# Antibody recognition of a Spirochaetota nucleotidyltransferase domain

A tryptophan on a helix, with a second one a turn away, marked one end of the site on this nucleotidyltransferase domain-containing protein from Spirochaetota. From there the surface ran across a strand to a loop and another helix. The binder was an antibody Fv.

Target sequence: MKGSSMSLEAERLKRRFKKDRERAEERRARAQGYARTLAQEMGKADPTLRTVIGFGSTFETWRPYRMDSDIDLAIEGGDWGALWSLIPTGEFTVSLIELDIQPEAFAKQVRIHGIVLYEKK

Starting design: VH: QVQLVESGGGVVQPGRSLRLSCAASGFTFSEYSMHWVRQAPGKGLEWVAVISSNGSTKYYADSVKGRFTISRDNSKNTLYLQMNSLRAEDTAVYYCARHGYYGSGGPFALDIWGQGTMVTVSS VL: DIQMTQSPSTLSASVGDRVTITCRASQSINKYLAWYQQKPGKAPKLLIYKASNLESGVPLRFSGSGSGTEFTLTISSLQPDDFATYYCQQLDGARTFGQGTKVEIK

The two are predicted to dock like this:
């Protein structure tokens, strides 16, 4: 019976990890929905905005997601200052990146692995 | 060895023009956005302009818009700043700097700087 | 435009002191802030990017923290090589610098 106490502790630990992963995936889904709505609002507000791309752990689902993960958005075109002012404080911290001036290696990864949330026309 | 070397500074009269160059070596120049940053004698750093890696996107500080033009020639690994209608307040050391890359999802910084070239605008 | 305000403008300290420099943004900039060190007659040198990440080769006595509108650069035990002027910079949008903090020998 020696293993039953250790087996119980191992089962409790496994269940806690599973619950934590489920909470994180639920938060990721809320973050994705929030980001999609925000990107459309940005497009309506700024006629010079061409593209909004979601990237990072919120949209790149092979990446680990934490309960403190940011929403990572990249823009092509647009007025960064005006768009930044549209983002309220709240549950999610938003990172807004000017993709047009980032190094090519980074920009390529965002375009390949990111999800287009808004595209003009 | 990664290096940026500015040149073309000098003493000029107000209203004249000057062209600065920044020679890059030790990295793939065409993969990076590049900046000009200036520093008036005894003063702080002031951002001047940025140009994207392929040259298609340019931004300027309000203080230089319409007078300065940033450009690049990727075949020569060279960044340029054309400065027209120079004023006394443009007197500064001008640095070129690279827009660095620190992995996916990371923000960026000016990670490599040149030694600067001095521009003096005086009558 | 986002303005960056550093405090103090000048700081006198002795070798071995813990030094803290503050940078405030007029609007939230998340963690998109860099810190630079500049010695007289030299180009700036990147110390910290994304508020808290040390650039390669920067001594571990340097650290950065903060997000939103308030950021700090800390030197845990000041060394003779650390007497310099320090600048913060907002990285996206306006790309503005703070006015600088000069760290001097007491």
């Amino acid at each position: 019976m020696k293993g039953s106490s250790m087996s119980l502790e191992a089962e409790r630990l496994k269940r806690r990890f599973k619950k934590d992963r489920e909470r994180a995936e639920e938060r990721r889904a809320r973050a994705q929905g929030y980001a999609r709505t925000l990107a459309q609002e940005m497009g309506k507000a700024d006629p010079t905005l061409r593209t909004v791309i979601g990237f990072g752990s919120t949209f790149e689902t092979w990446r680990p997601y934490r309960m403190d993960s940011d929403i990572d958005l990249a823009i092509e075109g647009g007025d960064w200052g005006a768009l930044w002012s549209l983002i309220p404080t709240g549950e999610f911290t938003v990172s807004l990146i000017e993709l047009d001036i980032q190094p090519e290696a980074f920009a390529k990864q965002v375009r390949i692995h990111g999800i287009v949330l808004y595209e003009k026309k | 060895q990664v290096q940026l070397v500015e040149s073309g500074g000098g003493v000029v009269q107000p209203g004249r023009s000057l062209r600065l160059s920044c020679a890059a070596s030790g990295f793939t120049f065409s993969e990076y956005s590049m900046h000009w940053v200036r520093q008036a004698p005894g003063k702080g750093l002031e951002w001047v302009a940025v140009i994207s890696s392929n040259g298609s996107t340019k931004y300027y500080a309000d203080s230089v818009k319409g007078r300065f033009t940033i450009s690049r020639d990727n075949s020569k690994n060279t960044l340029y700043l054309q400065m027209n209608s120079l004023r006394a307040e443009d007197t500064a050391v001008y640095y070129c700097a690279r827009h660095g890359y620190y992995g996916s999802g990371g923000p960026f910084a000016l990670d490599i700087w040149g030694q600067g070239t001095m521009v003096t605008v005086s009558s | 435009d986002i303005q960056m305000t550093q405090s103090p403008s000048t700081l006198s300290a002795s070798v071995g002191d813990r030094v803290t420099i503050t940078c405030r943004a007029s609007q939230s900039i998340n963690k998109y802030l860099a810190w630079y060190q500049q010695k007289p007659g030299k180009a700036p040198k990147l110390l910290i990017y994304k508020a808290s990440n040390l650039e390669s080769g920067v001594p571990l006595r340097f650290s950065g923290s903060g997000s939103g509108t308030e950021f700090t650069l800390t030197i845990s035990s000041l060394q003779p090589d650390d007497f310099a002027t320090y600048y913060c910079q907002q990285l996206d949008g306006a790309r503005t610098f703070g006015q600088g903090t000069k760290v001097e020998i007491k």

All structures and outcomes were computed, not measured, with changes in binding reflecting a model's assessment of each predicted interface. H: and L: denote the heavy and light chains, each numbered sequentially, and target residues have no prefix. Each mutant was made from, and compared with, the best design so far, initially the starting design.

## 1. H:E31K + H:F108Y

H:E31 in CDR-H1 formed a backbone-to-backbone hydrogen bond with E104, and H:F108 in CDR-H3 lay against Q102, P103 and F106. The pair was predicted to be damaging. Lysine kept the backbone bond, while tyrosine met I97, Q102 and F106 but not P103. Either the charge reversal or a hydroxyl in a largely nonpolar patch could have been responsible.

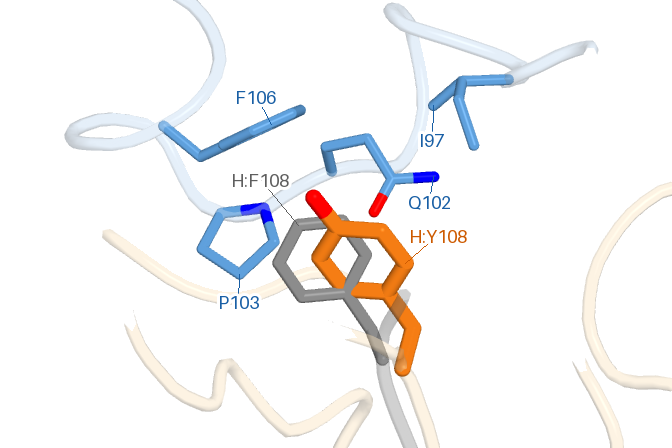
H:F108Y beside I97, Q102, P103 and F106, with the old side chain gray, the new one orange and target residues blue. These views use one predicted model apiece and draw its polar contacts as dashes; the text goes by what most predictions agree on, which may be fewer bonds.

## 2. L:G93L

The backbone of L:G93 in CDR-L3 hydrogen-bonded to E98 on the target's strand. Leucine was predicted to be severely deleterious. It leaned on W80, but the backbone bond disappeared, as did the contact of framework residue L:I2 with W80. New contacts from H:Y59 to E98 did not compensate. The loop probably needed glycine's small size or backbone freedom.

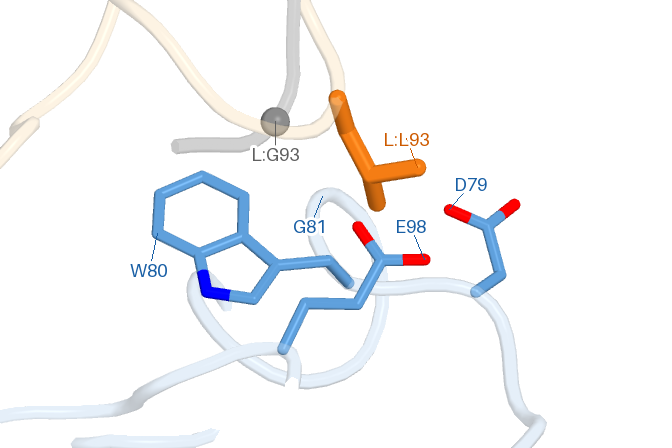
L:G93L with D79, W80, G81 and E98.

## 3. H:S33F + L:S28I

H:S33 in CDR-H1 touched I101 and hydrogen-bonded to its backbone, while the backbone of L:S28 in CDR-L1 bonded to W84. Together, the replacements were predicted to be highly damaging. The complex could not be modelled reliably. Phenylalanine may have crowded the I101 loop, though its effect was not separable from that of isoleucine.

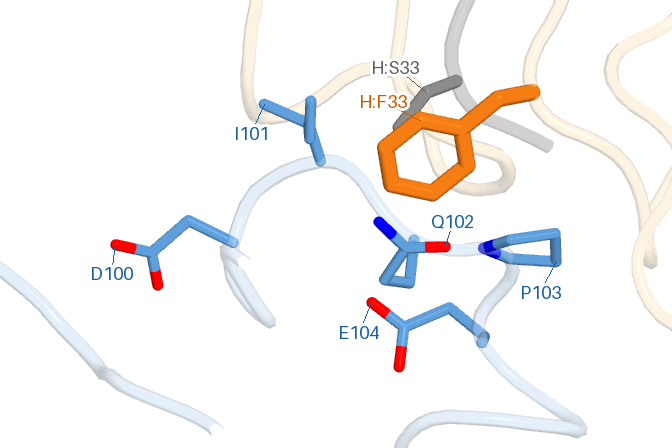
H:S33F with the target segment from D100 to E104.

## 4. H:F108V + L:G93K

H:F108 rested against Q102, P103 and F106, and L:G93 supplied its backbone bond to E98. This mutant was predicted to be strongly deleterious. Valine, apparently too short, made no consistent contact with the target. Lysine, like leucine before it, lay against W80 and gave up the E98 bond. Either loss could have mattered.

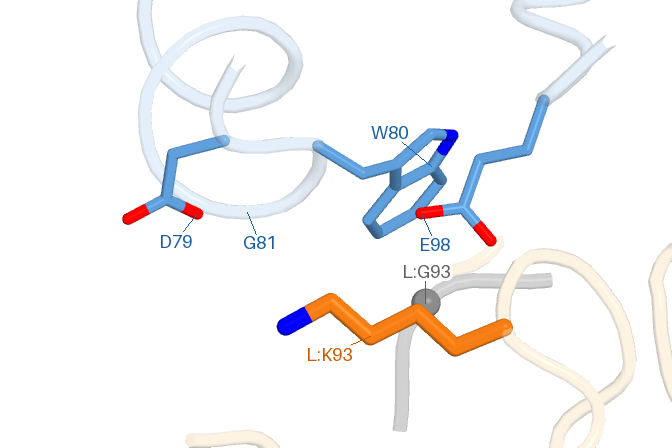
L:G93K with D79, W80, G81 and E98.

## 5. H:N54D + H:H99Q

H:N54 in CDR-H2 had no persistent target contact, whereas H:H99 in CDR-H3 touched I101 and hydrogen-bonded to Q102. The combination was predicted to be very damaging. No dependable binding arrangement emerged. Added negative charge facing a site with several acidic residues, or removal of the histidine ring, might explain this.

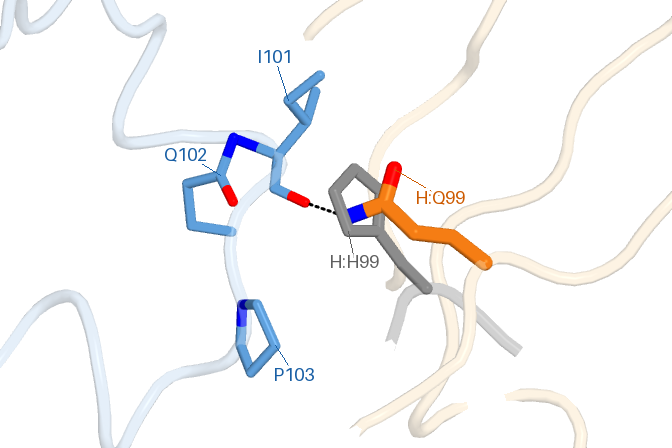
H:H99Q with I101, Q102 and P103.

## 6. L:R95H

L:R95 in CDR-L3 formed a salt bridge with E98. Shortening it to histidine was predicted to be deleterious. The new residue only grazed I101, and both the salt bridge and the L:G93 bond to E98 vanished. Shorter and mostly uncharged, histidine was probably unable to hold the glutamate as arginine had.

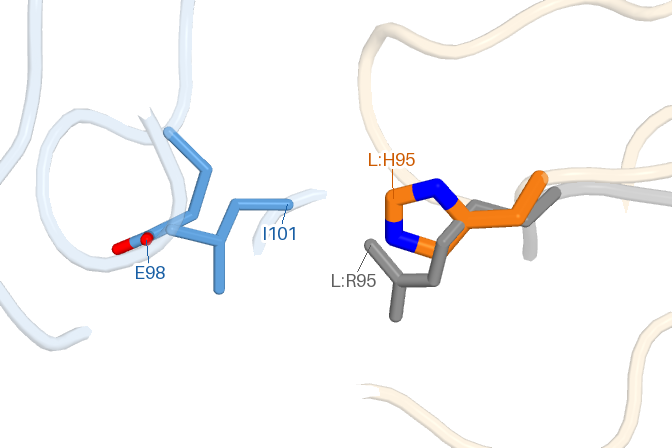
L:R95H with E98 and I101.

## 7. H:S52R

H:S52 in CDR-H2 made only glancing contact with D100. Arginine here was predicted to be severely damaging. It formed salt bridges with D100 and E104 and bonded to the D100 backbone, but also approached the positively charged R111. Meanwhile H:Y32 lost its packing against P103, and H:S33 against I101. Repulsion and disturbed packing may have outweighed the new ion pairs.

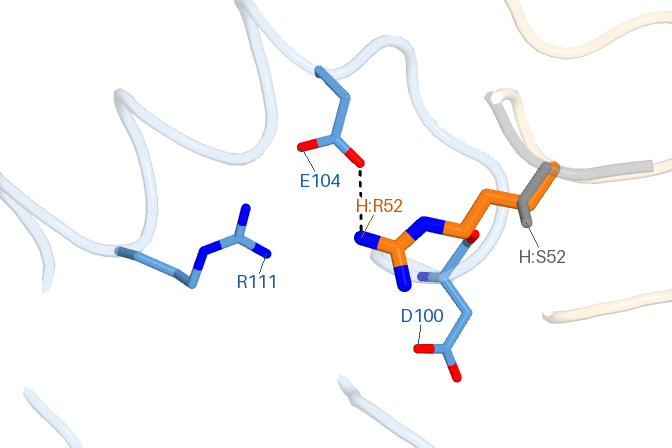
H:S52R with D100, E104 and R111.

## 8. L:G93S

Serine added only a small side chain to L:G93, the backbone partner of E98. The replacement was predicted to be deleterious. Serine merely brushed E98 and I101, and the backbone bond was again absent. Every replacement tried here had lost that bond, suggesting that it depended on a conformation or close approach available to glycine.

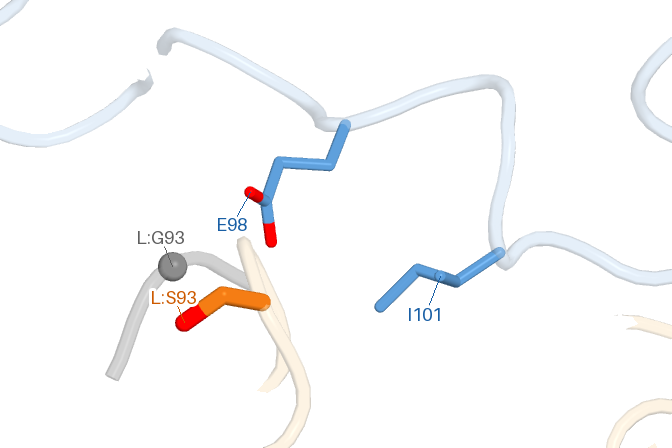
L:G93S with E98 and I101, the old binder being laid onto the new pose.

## 9. H:G100E

H:G100 in CDR-H3 lay just within reach of P103. Glutamate was predicted to be advantageous, and this mutant became the best design so far. Its own contact with P103 remained marginal, while packing against I101 passed from H:S33 and H:H99 to H:S52 and H:T57. L:D92 also no longer lay near the like-charged E98. The contacts gave no clear explanation, although replacing glycine may have steadied the loop.

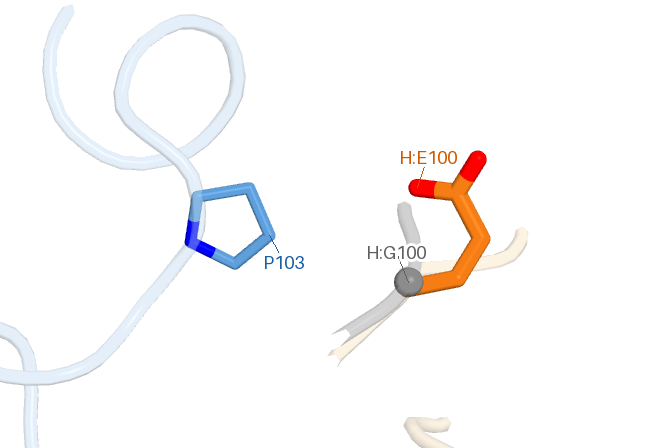
H:G100E with P103.

## 10. L:S28R + L:D92S

L:S28 bonded to W84 through its backbone, and L:D92 in CDR-L3 lightly touched W80 and L96. The two replacements were predicted to be beneficial, and both were carried forward alongside H:G100E. Arginine preserved the W84 bond and reached T89, while serine settled against W80. L:N30 gained contact with W80 and exchanged its bond to the V94 backbone for one to that of L96. Longer reach and the removal of a negative charge beside the acidic strand were both plausible contributors.

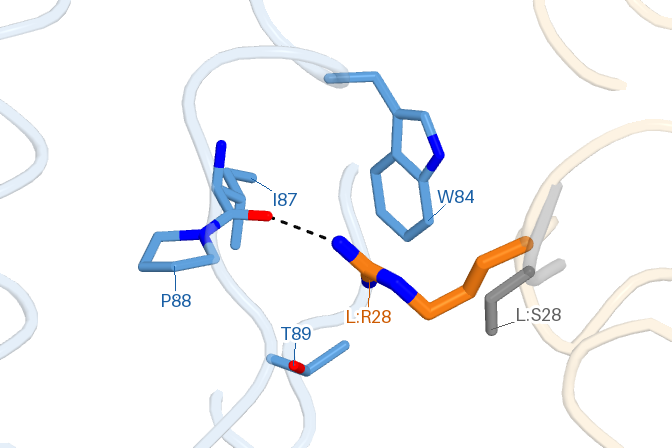
L:S28R with W84, I87, P88 and T89.

## 11. H:E31D + H:S33V

H:E31 and H:S33 hydrogen-bonded to the backbones of E104 and I101, respectively. Changing both was predicted to be damaging. Aspartate only skimmed P103 and E104, and valine lay against I101, Q102 and P103 with no hydroxyl to offer. The distant salt bridge from L:K31 to D70 also broke. Added nonpolar contact apparently did not make up for the lost polar bonds.

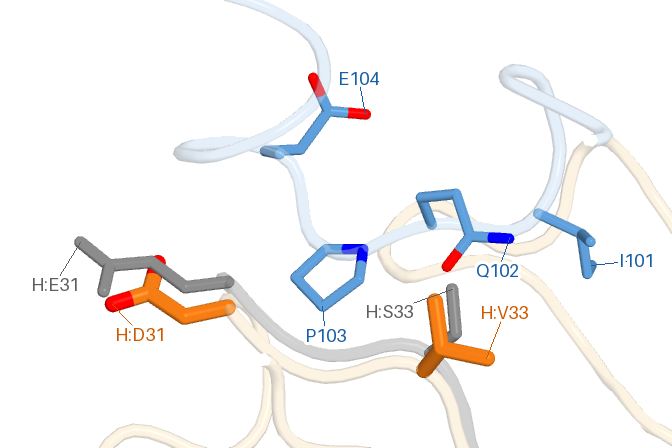
H:S33V + H:E31D with I101, Q102, P103 and E104.

## 12. H:H99N

H:H99 now hydrogen-bonded to Q102 and rested against P103. The prediction for asparagine was deleterious. It retained both interactions, and H:S104 gained a bond to R63, although L:N30 left W80. These contacts did not readily explain the result. The histidine ring, also absent from the glutamine mutant, may have filled the space better than an amide.

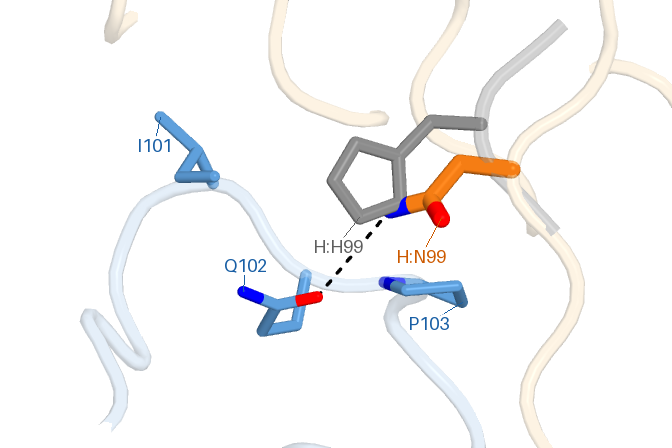
H:H99N with I101, Q102 and P103.

## 13. L:R28S

L:R28 touched T89 and bonded to W84 through its backbone. Restoring serine, with L:S92 still present, was predicted to be highly deleterious. The W84 bond survived, but the T89 contact was lost, along with heavy-chain packing against P103 from H:H99 and against A105 from H:Y101. This isolated the arginine side chain as important in this background, perhaps because it helped orient the whole Fv.

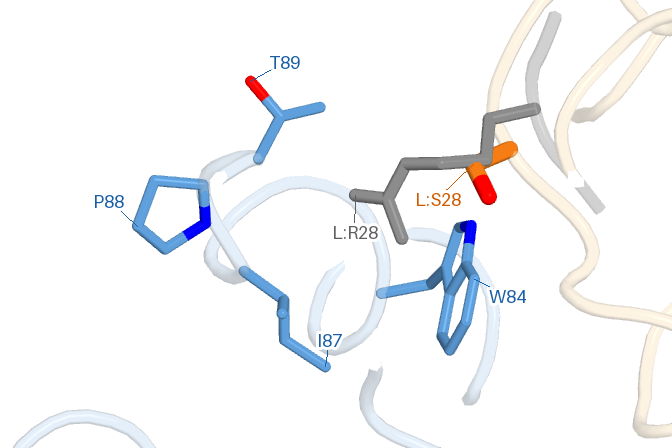
L:R28S with W84, I87, P88 and T89.

## 14. H:T57N + L:R28W

H:T57 in CDR-H2 lay against D100 and I101, while L:R28 spanned W84 and T89. This mutant was predicted to be strongly damaging. Asparagine bonded to the D100 backbone but left I101. Tryptophan kept the backbone bond and lay against W84 rather than T89, and L:N30 lost W80, W84 and its L96 bond. The bulky ring may have displaced L:N30, though neither replacement was tested alone.

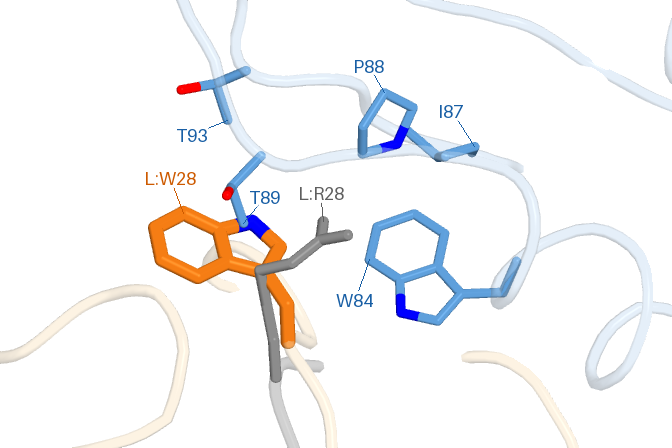
L:R28W with W84, I87, P88, T89 and T93.

## 15. H:S53R

H:S53 in CDR-H2 hydrogen-bonded to E104. Arginine was predicted to be severely deleterious. It formed a salt bridge with E104, touched P103 and bonded to the Q102 backbone, but came close to R111. Across the interface, L:N30 lost both tryptophans and its L96 bond. As at H:S52, a long cation probably brought repulsion and shifted the fit.

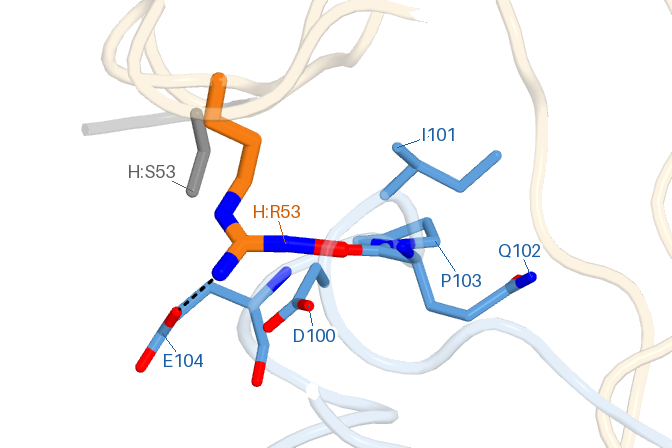
H:S53R with the target segment from D100 to E104.

## The resulting design

The best design overall was mutant 10, carrying H:G100E + L:S28R + L:D92S. Together these were predicted to be strongly advantageous relative to the start, and the interface was modelled with confidence.

Final design: VH: QVQLVESGGGVVQPGRSLRLSCAASGFTFSEYSMHWVRQAPGKGLEWVAVISSNGSTKYYADSVKGRFTISRDNSKNTLYLQMNSLRAEDTAVYYCARHEYYGSGGPFALDIWGQGTMVTVSS VL: DIQMTQSPSTLSASVGDRVTITCRASQRINKYLAWYQQKPGKAPKLLIYKASNLESGVPLRFSGSGSGTEFTLTISSLQPDDFATYYCQQLSGARTFGQGTKVEIK

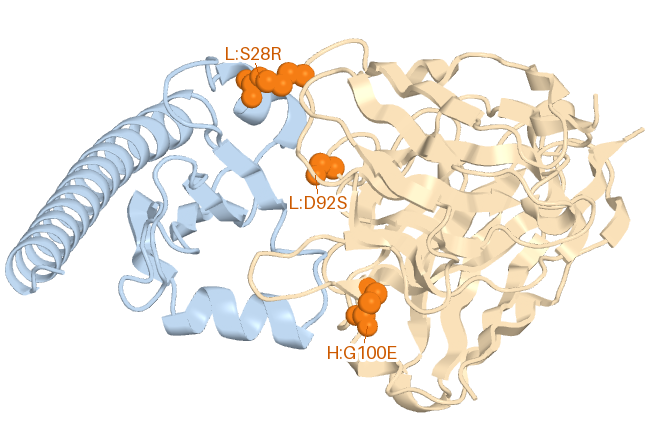
The whole final complex, with the target pale blue, the binder pale orange and side chains differing from the start as orange spheres.

## What the predictions favored

On the light chain, the predictions favored a long arginine at L:28 reaching T89, with L:N30 against both tryptophans and L:I2 and L:S92 beside W80. E98 was best served by glycine at L:93 and arginine at L:95, which supplied a backbone bond and a salt bridge. L:K31 paired with D70.

On the heavy chain, they favored small hydroxyl side chains at H:33 and H:53, bonding to the I101 backbone and to E104, and histidine at H:99 beside Q102. H:V50, H:T57 and H:Y59 surrounded I101, while the aromatic H:Y101 and H:F108 covered the patch around F106. Glutamate was preferred to glycine at H:100 for unclear reasons. Support for H:S33, H:T57, H:F108 and L:S92 came only from paired replacements.

The changes to avoid were adding a side chain at L:93, shortening L:R28 or L:R95, exchanging H:H99 for an amide, and placing arginine at H:52 or H:53, near R111. New salt bridges or nonpolar contacts did not improve predicted binding when established contacts were lost with them.